# Reading a minibinder's interface with an archaeal OB domain

The target, an OB domain-containing protein from Archaea: MRQSKSTHRAKKTQAYRQKVSELVADSPVHRIELVLLRVYPRRMVYSDQYVGPVAAACGRDETGIVGVVLWNEQIEKVKVGDVLRIESGWCRSRNGELVVSTGKNGTMQILHR

The starting design, an 82-residue minibinder: QLSEEERLIARKAEAILAKGRYRRLEGMIVANVDVERDGKPHRALFIFDADGRLEYAKVADDDLSEEERIEILRLALEQLEQ

Backbone model:
């Protein structure tokens, strides 16, 4: 009860990562690890949920390449070649291609530079 | 029993891995190599499969000629192989 949710989340995070080939549009992404291949120039977004800079990027793992959306300070923290871990993120379709981001509640960590 | 030469090779390989230049993800190996050419720093990215074969290579700078890009990648591979 009081600890089972934490234990389940910790075990799932540790034991499981999603691969690019397993991603589904409009679905949560519990944990994915990507090598960042390119970061495109930033642009400003003005919406109800977010006001600030956004940059598109692309990353890969051993199964494929996927778009990545970087928000605000995330843009300046990354470099081409970084291995990123996104947890509690979101996958969506943009122009027929999948993209992954931290979304509102996810996190991003740089595992390797 | 391993020969002395094989032990030296294994120690060198272990030393290279201990330097932290490689990141092993499931199914691939990632190396970022910082090199200098003509007084300028560059970063090269290499992605190898699990067998150590190169699958992908890129130079972070995008204002280079193809000749410059190839030379930087070659220097970086040479550094990785040492």
């Amino acid at each position: 009860m009081r600890q089972s949710k934490s234990t389940h989340r910790a075990k799932k995070t540790q034991a499981y990562r999603q691969k690019v080939s397993e991603l589904v549009a409009d679905s949560p992404v519990h944990r994915i690890e990507l090598v960042l291949l390119r970061v495109y120039p930033r642009r400003m977004v003005y919406s109800d949920q977010y006001v600030g800079p956004v940059a598109a990027a692309c990353g890969r793992d051993e199964t494929g390449i996927v778009g990545v959306v970087l928000w605000n300070e995330q843009i300046e923290k990354v470099k081409v070649g970084d291995v990123l871990r996104i947890e509690s993120g979101w996958c969506r379709s943009r122009n027929g291609e999948l993209v992954v981001s931290t979304g509102k509640n996810g996190t991003m960590q740089i595992l390797h530079r | 029993q391993l020969s002395e030469e094989e032990r030296l090779i294994a120690r060198k390989a272990e030393a290279i891995l201990a330097k932290g230049r490689y990141r092993r993800l499931e199914g691939m190996i990632v190396a970022n190599v910082d090199v200098e050419r003509d007084g300028k720093p560059h970063r090269a990215l290499f992605i190898f499969d699990a067998d150590g074969r190169l699958e992908y290579a890129k130079v972070a700078d995008d204002d280079l000629s193809e000749e410059e890009r190839i030379e930087i990648l070659r220097l970086a591979l040479e550094q990785l192989e040492q």

The site lies across the target's strands and neighboring loops. Val35, Leu37, Val80 and Val83 offer a hydrophobic surface, surrounded by charged residues such as Arg17, Arg38, Arg60, Asp82 and Arg113. The binder meets it with three strands and adjoining loops.

All structures and binding effects here come from computation, not experiment. Each trial mutates the current lead, the best design so far, and is compared with it.

## Trial 1: Y56Q

Binder Tyr56, on the third strand, rests against target Leu37. What happens when it becomes glutamine?

Prediction: Binding is stronger, and Y56Q enters the lead. Gln56 hydrogen-bonds to target Arg60, while binder Lys58 gains a hydrogen bond to the backbone of target Leu37. These polar links probably outweigh the lost aromatic contact.

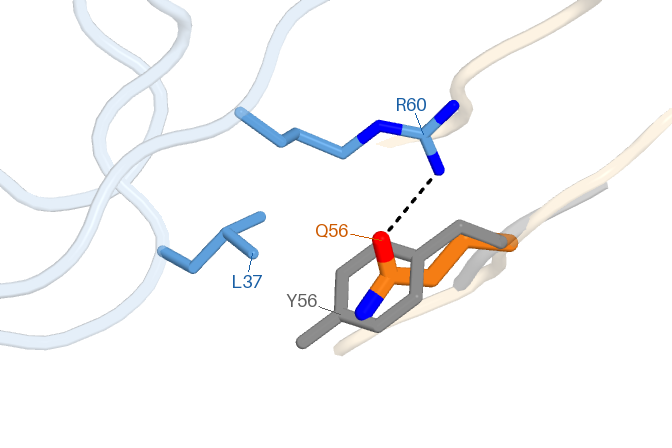
Y56Q beside target Leu37 and Arg60, with the old side chain gray, the new one orange and target residues blue. Here and below, any dashes link polar atoms that lie close in one sampled model; a bond that most other predictions lack is treated as absent in the text.

## Trial 2: L25R and R43Q

Binder Leu25, in a loop, touches target Val83. Binder Arg43, on the second strand, forms a salt bridge with target Asp82 but also lies against the like-charged Arg113. How do arginine at 25 and glutamine at 43 fare?

Prediction: Affinity is much lower, and the complex cannot be modelled reliably. Placing a charge near valine and removing a salt bridge could both contribute.

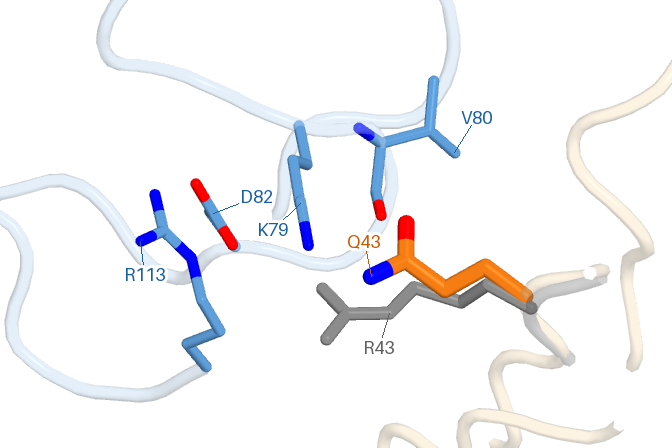
R43Q overlaid on the lead's pose, near target Lys79, Val80, Asp82 and Arg113.

## Trial 3: R43Y and D62Y

Binder Arg43 pairs with target Asp82, and the binder's loop residue Asp62 with target Arg38. Can tyrosines stand in for both?

Prediction: The effect is strongly negative, with no dependable binding arrangement. Neutral tyrosine can form neither salt bridge, which is a likely cause.

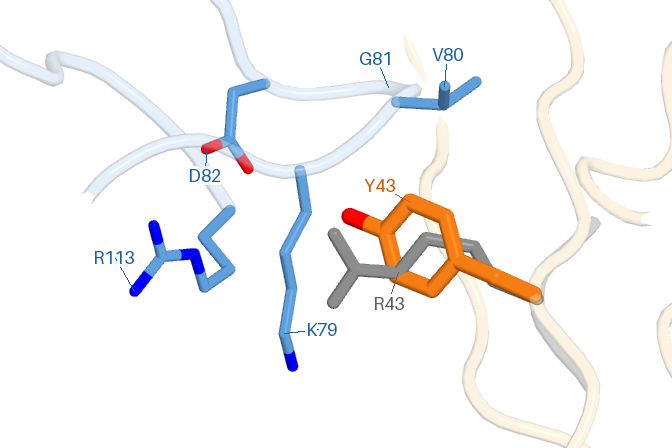
R43Y overlaid on the lead's pose, near target Gly81, Asp82 and Arg113.

## Trial 4: L25M and Q56S

Binder Leu25 touches target Val83, and binder Gln56 bonds to target Arg60. What follows from methionine at 25 and serine at 56?

Prediction: Binding is weaker. Met25 keeps Val83 and adds target Glu33, but Ser56 appears too short to reach Arg60. Binder Met28 and Val30 also lose contacts with the target's valines.

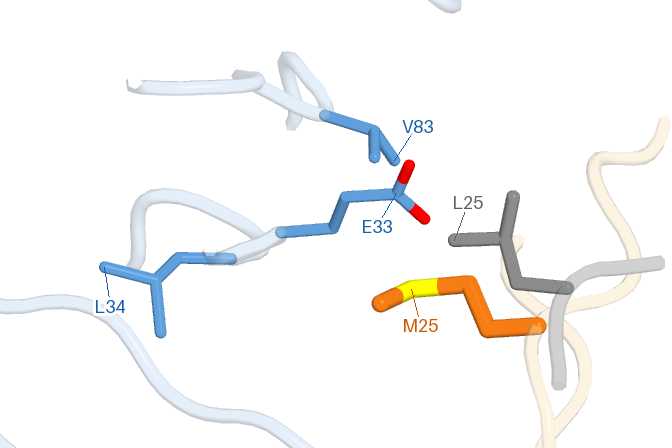
L25M with target Glu33, Leu34 and Val83.

## Trial 5: R23M and I47K

The binder's loop residue Arg23 bonds to the backbone of target Leu111 and touches His112. Binder Ile47, on the second strand, lies against target Val35 and Arg60. How does the site respond to methionine at 23 and lysine at 47?

Prediction: Affinity falls sharply, and the binder's placement becomes uncertain. Methionine cannot donate arginine's hydrogen bond, and lysine would bring positive charge toward target Arg60. Either may matter.

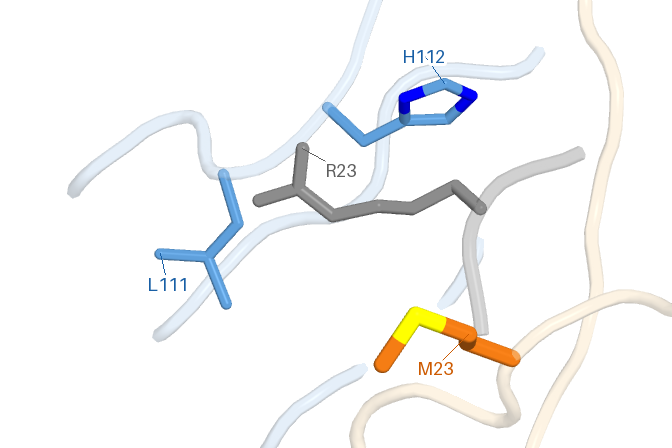
R23M overlaid on the lead's pose, beside target Leu111 and His112.

## Trial 6: L25A and K58P

Binder Leu25 meets target Val83, while Lys58, on the binder's third strand, touches target Leu37 and bonds to its backbone. What do alanine at 25 and proline at 58 do?

Prediction: Binding is far weaker. Neither new residue keeps a lasting hold on the target. Alanine probably lacks the reach, and proline may distort the strand as well as removing the hydrogen bond.

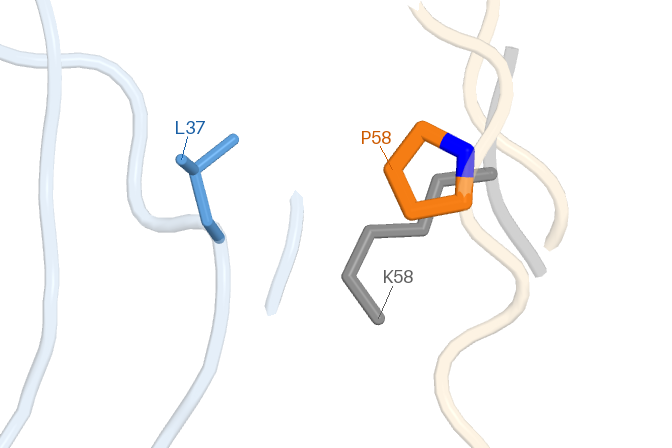
K58P next to target Leu37.

## Trial 7: R23Y and E26G

Binder Arg23 contacts target Leu111 and His112. In the same loop, Glu26 forms a salt bridge with target Arg17. What comes of tyrosine at 23 and glycine at 26?

Prediction: The effect is positive, and both mutations join the lead. Tyr23 lies against target Val83, Leu111 and His112, while Gly26 only grazes Arg17 and Glu62. Binder Leu25 gains target Glu33 and Leu34. A broad ring and a more flexible loop may together improve the fit enough to offset the lost salt bridge.

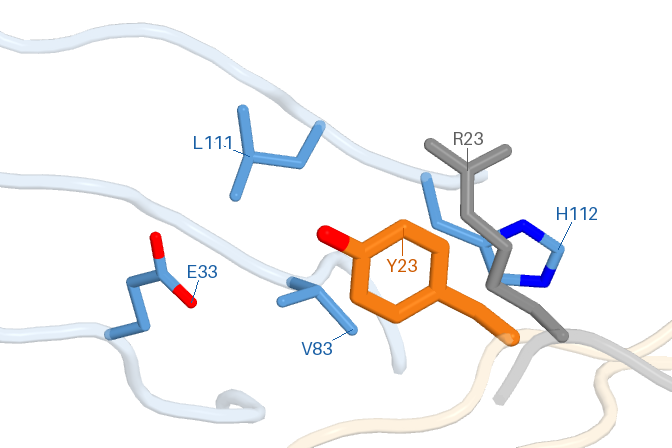
R23Y among target Glu33, Val83, Leu111 and His112.

## Trial 8: R21E and A60H

Two binder loop residues change: Arg21, which bonds to the backbone of target Arg113, and Ala60, which touches target Val80. How do glutamate at 21 and histidine at 60 compare?

Prediction: Affinity is lower. Glu21 makes no persistent contact, and His60 still reaches only Val80. Binder Lys58 loses its bond to target Leu37, and binder Leu25 leaves target Val83, possibly because the larger side chain shifts the binder.

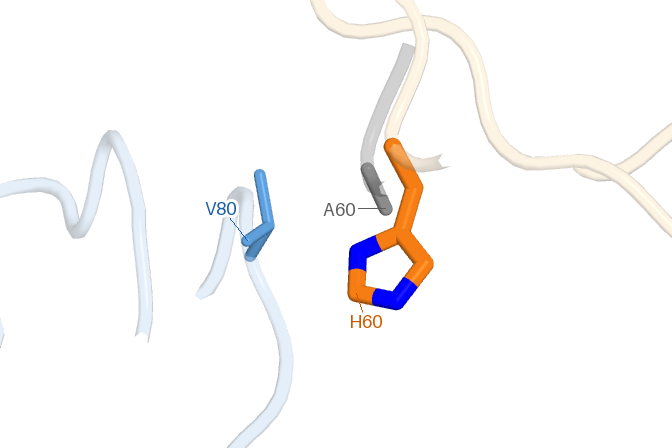
A60H against target Val80.

## Trial 9: R21Q and F48L

Binder Arg21 bonds to the backbone of target Arg113, whereas Phe48, on the binder's second strand, has no regular target partner. What if they become glutamine and leucine, respectively?

Prediction: Binding is stronger, so both are carried forward. Neither new residue engages the target consistently, and some contacts with target Val35 and Leu37 disappear. The contacts do not explain this gain.

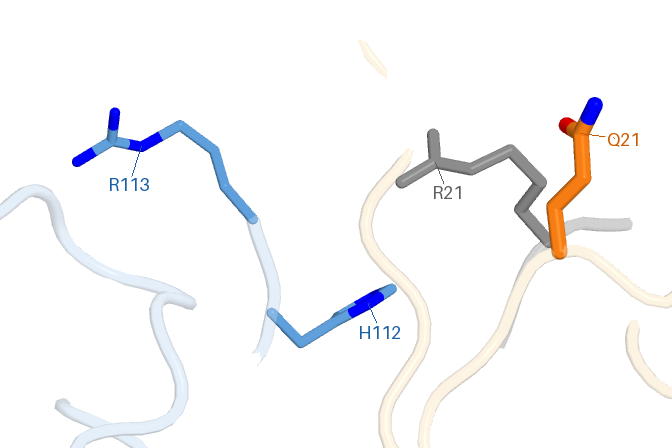
R21Q near target His112 and Arg113.

## Trial 10: E55D

Binder Glu55, on the third strand, forms a salt bridge with target Arg60. Does shortening it to aspartate matter?

Prediction: Affinity is essentially unchanged, and the lead keeps Glu55. Asp55 makes the same salt bridge, suggesting that either acid has enough reach.

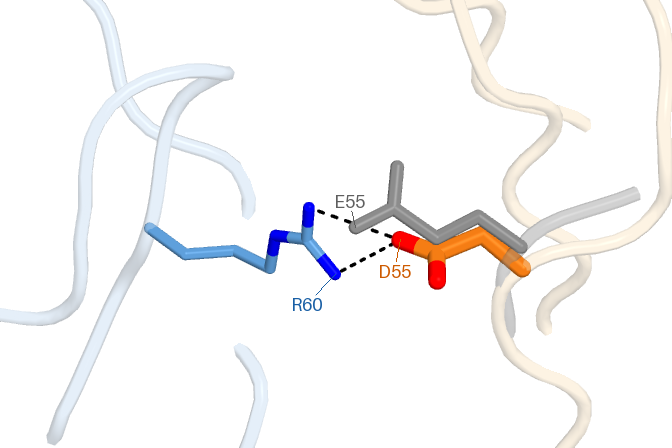
E55D with target Arg60.

## Trial 11: L45A and E55Q

Binder Leu45, on the second strand, covers target Val35 and Gly81, and binder Glu55 pairs with target Arg60. What results from alanine at 45 and glutamine at 55?

Prediction: The effect is negative. Ala45 only brushes Gly81, and Gln55 holds Arg60 by a hydrogen bond instead of a salt bridge. New contacts elsewhere apparently fail to make up for the reduced hydrophobic cover and charge attraction.

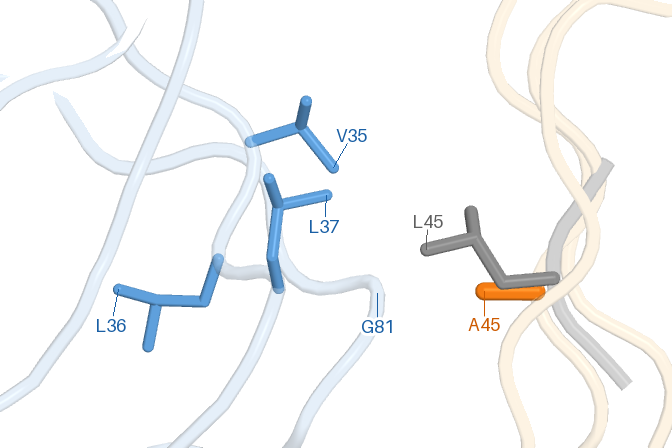
L45A near target Val35, Leu36, Leu37 and Gly81.

## Trial 12: Q21R and Y22H

In the binder's loop, Gln21 has no regular target partner and Tyr22 only skims target His112. What is the effect of restoring arginine at 21 and placing histidine at 22?

Prediction: Affinity is higher, and the lead takes both mutations. Neither residue holds a lasting target contact. Binder Leu25 trades target Val83 for Asp61, and binder Tyr23 leaves target Leu111. The loop may settle differently, but the contacts give no clear explanation.

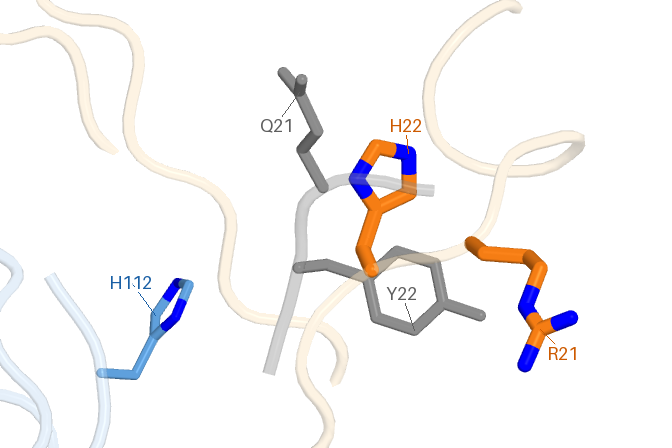
Y22H and Q21R near target His112.

## Trial 13: M28Y and N32R

On the binder's first strand, Met28 touches target Asp61 and Glu62, and Asn32 bonds to the backbone of target Gly81. How do tyrosine at 28 and arginine at 32 fit?

Prediction: Binding is much weaker. Tyr28 keeps only Glu62. Arg32 gives up the Gly81 bond but reaches the backbone of target Arg113 and forms a salt bridge with Asp82, which binder Arg43 loses. The two binder arginines may be competing for that acid.

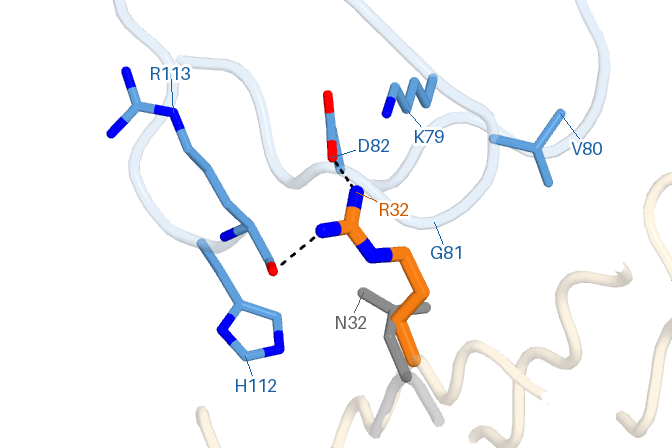
N32R among target Gly81, Asp82, His112 and Arg113.

## Trial 14: L25M and A60V

Binder Leu25 now lies against target Glu33, Leu34 and Asp61, and binder Ala60 against target Val80. What changes with methionine at 25 and valine at 60?

Prediction: The effect is markedly negative. Met25 adds target Val83 and Val60 retains Val80, but binder Asp62 loses its salt bridge with target Arg38. Branched valine might displace that nearby loop residue, although its role is not isolated.

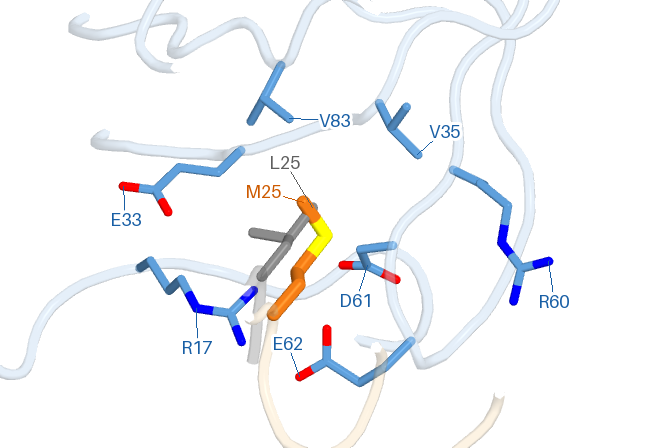
L25M among target Glu33, Val35, Asp61 and Val83.

## Trial 15: N32S and R43Q

Binder Asn32 bonds to the backbone of target Gly81. Binder Arg43 bonds to the backbone of target Val80 and pairs with Asp82. Can serine at 32 and glutamine at 43 fill these roles?

Prediction: Affinity drops steeply. Ser32 touches Gly81 without the hydrogen bond, and Gln43 touches only target Lys79. A new salt bridge from binder Asp34 to Lys79 seems a poor exchange for the lost polar network.

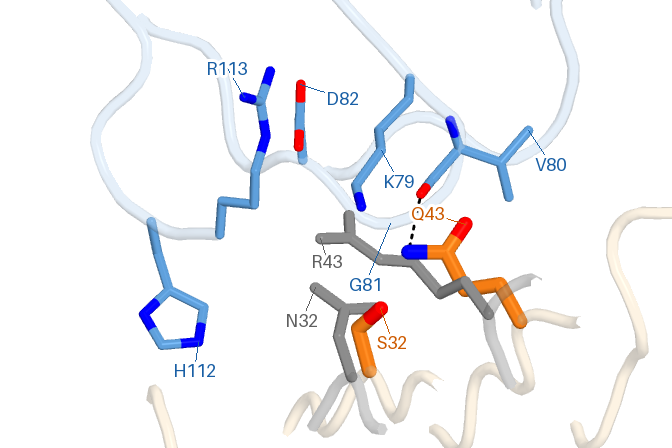
R43Q and N32S near target Lys79, Val80, Gly81 and Asp82.

## Trial 16: L25Y and D62R

Binder Leu25 contacts target Glu33, Leu34 and Asp61, while binder Asp62 pairs with target Arg38. Where do tyrosine at 25 and arginine at 62 leave the design?

Prediction: Binding is far weaker. Tyr25 hydrogen-bonds to target Arg17 and the backbone of Glu33, but Arg62 sits against the like-charged Arg38. Turning attraction into repulsion plausibly outweighs those new bonds.

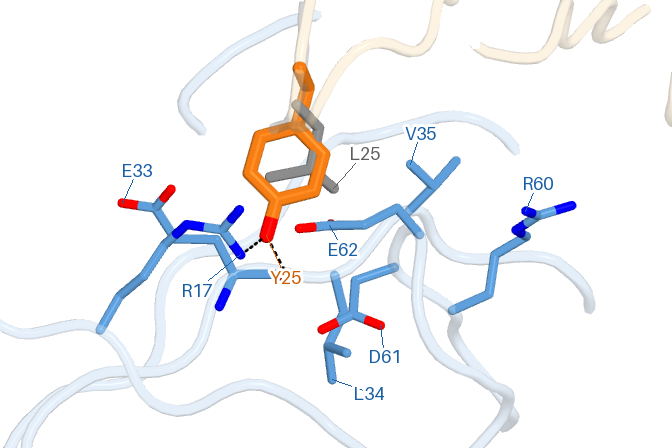
L25Y with target Arg17, Glu33, Leu34 and Asp61.

## Trial 17: E55M and A60R

Binder Glu55 pairs with target Arg60, and binder Ala60 touches target Val80. How does the interface take methionine at 55 and arginine at 60?

Prediction: The effect is negative. The binder's new arginine touches target Lys79 and bonds to the backbone of Val80. Met55 merely rests against target Arg60, which also loses binder Ile47 and Gln56. That loosened grip is a likely cost.

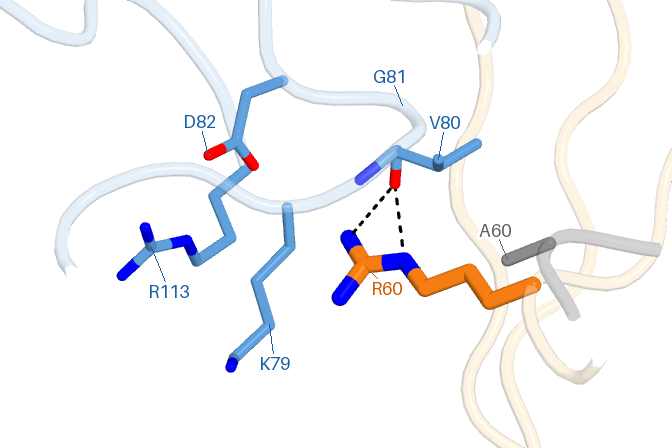
A60R near target Lys79, Val80 and Gly81.

## Trial 18: Y23R and D62S

Binder Tyr23 lies against target Val83 and His112, and binder Asp62 pairs with target Arg38. What happens with arginine back at 23 and serine at 62?

Prediction: Affinity is lower. Arg23 touches target Val83 and Leu111 and bonds to the backbone of His112, but Ser62 loses hold of Arg38. The missing salt bridge may be responsible, though losing the ring could also contribute.

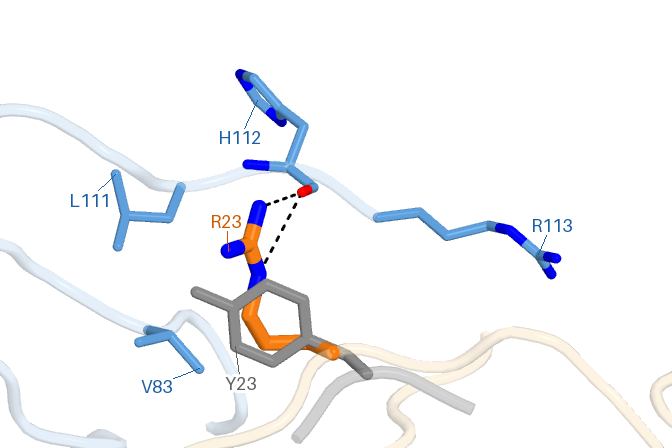
Y23R with target Val83, Leu111, His112 and Arg113.

## The final design

The best design overall comes from trial 12: QLSEEERLIARKAEAILAKGRHYRLGGMIVANVDVERDGKPHRALFILDADGRLEQAKVADDDLSEEERIEILRLALEQLEQ

It differs from the start by Y22H, R23Y, E26G, F48L and Y56Q. Its predicted binding is much stronger, and its interface is modelled with confidence.

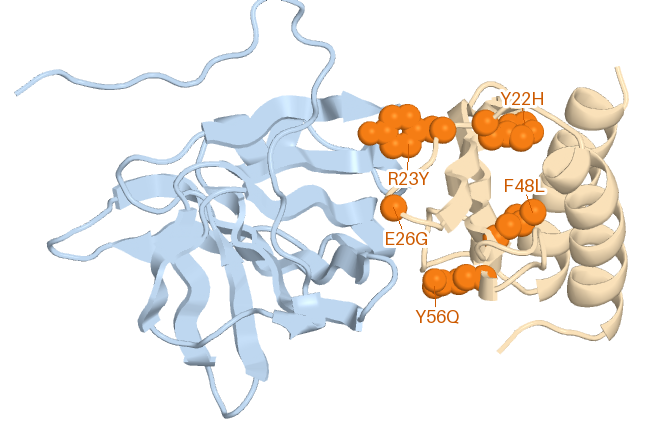
The final complex, with the target pale blue, the binder pale orange and side chains that differ from the start as orange spheres.

## What this target wants

The predictions favor a hydrophobic center ringed by matched polar partners. Binder Val30 and Leu45 cover target Val35, with Val83 and Gly81 alongside. Binder Tyr23 lays a ring against target Val83 and His112, and binder Leu25, Met28, Ile47 and Lys58 extend the contact surface.

Around that center, target Arg60 suits an acid at binder position 55 and glutamine at 56. Target Arg38 suits aspartate at 62, target Asp82 suits arginine at 43, and the backbone of target Gly81 suits asparagine at 32. Beside target Val80, small alanine is preferred at binder position 60.

The predictions argue against removing the charges at binder positions 43, 55 and 62, replacing Leu25, enlarging Ala60, shrinking Leu45, or placing lysine at 47 or proline at 58. These cautions come from paired mutations, so individual effects remain inferences. Extra contacts alone are a poor guide: the modelled interface favors additions that leave its polar network largely intact.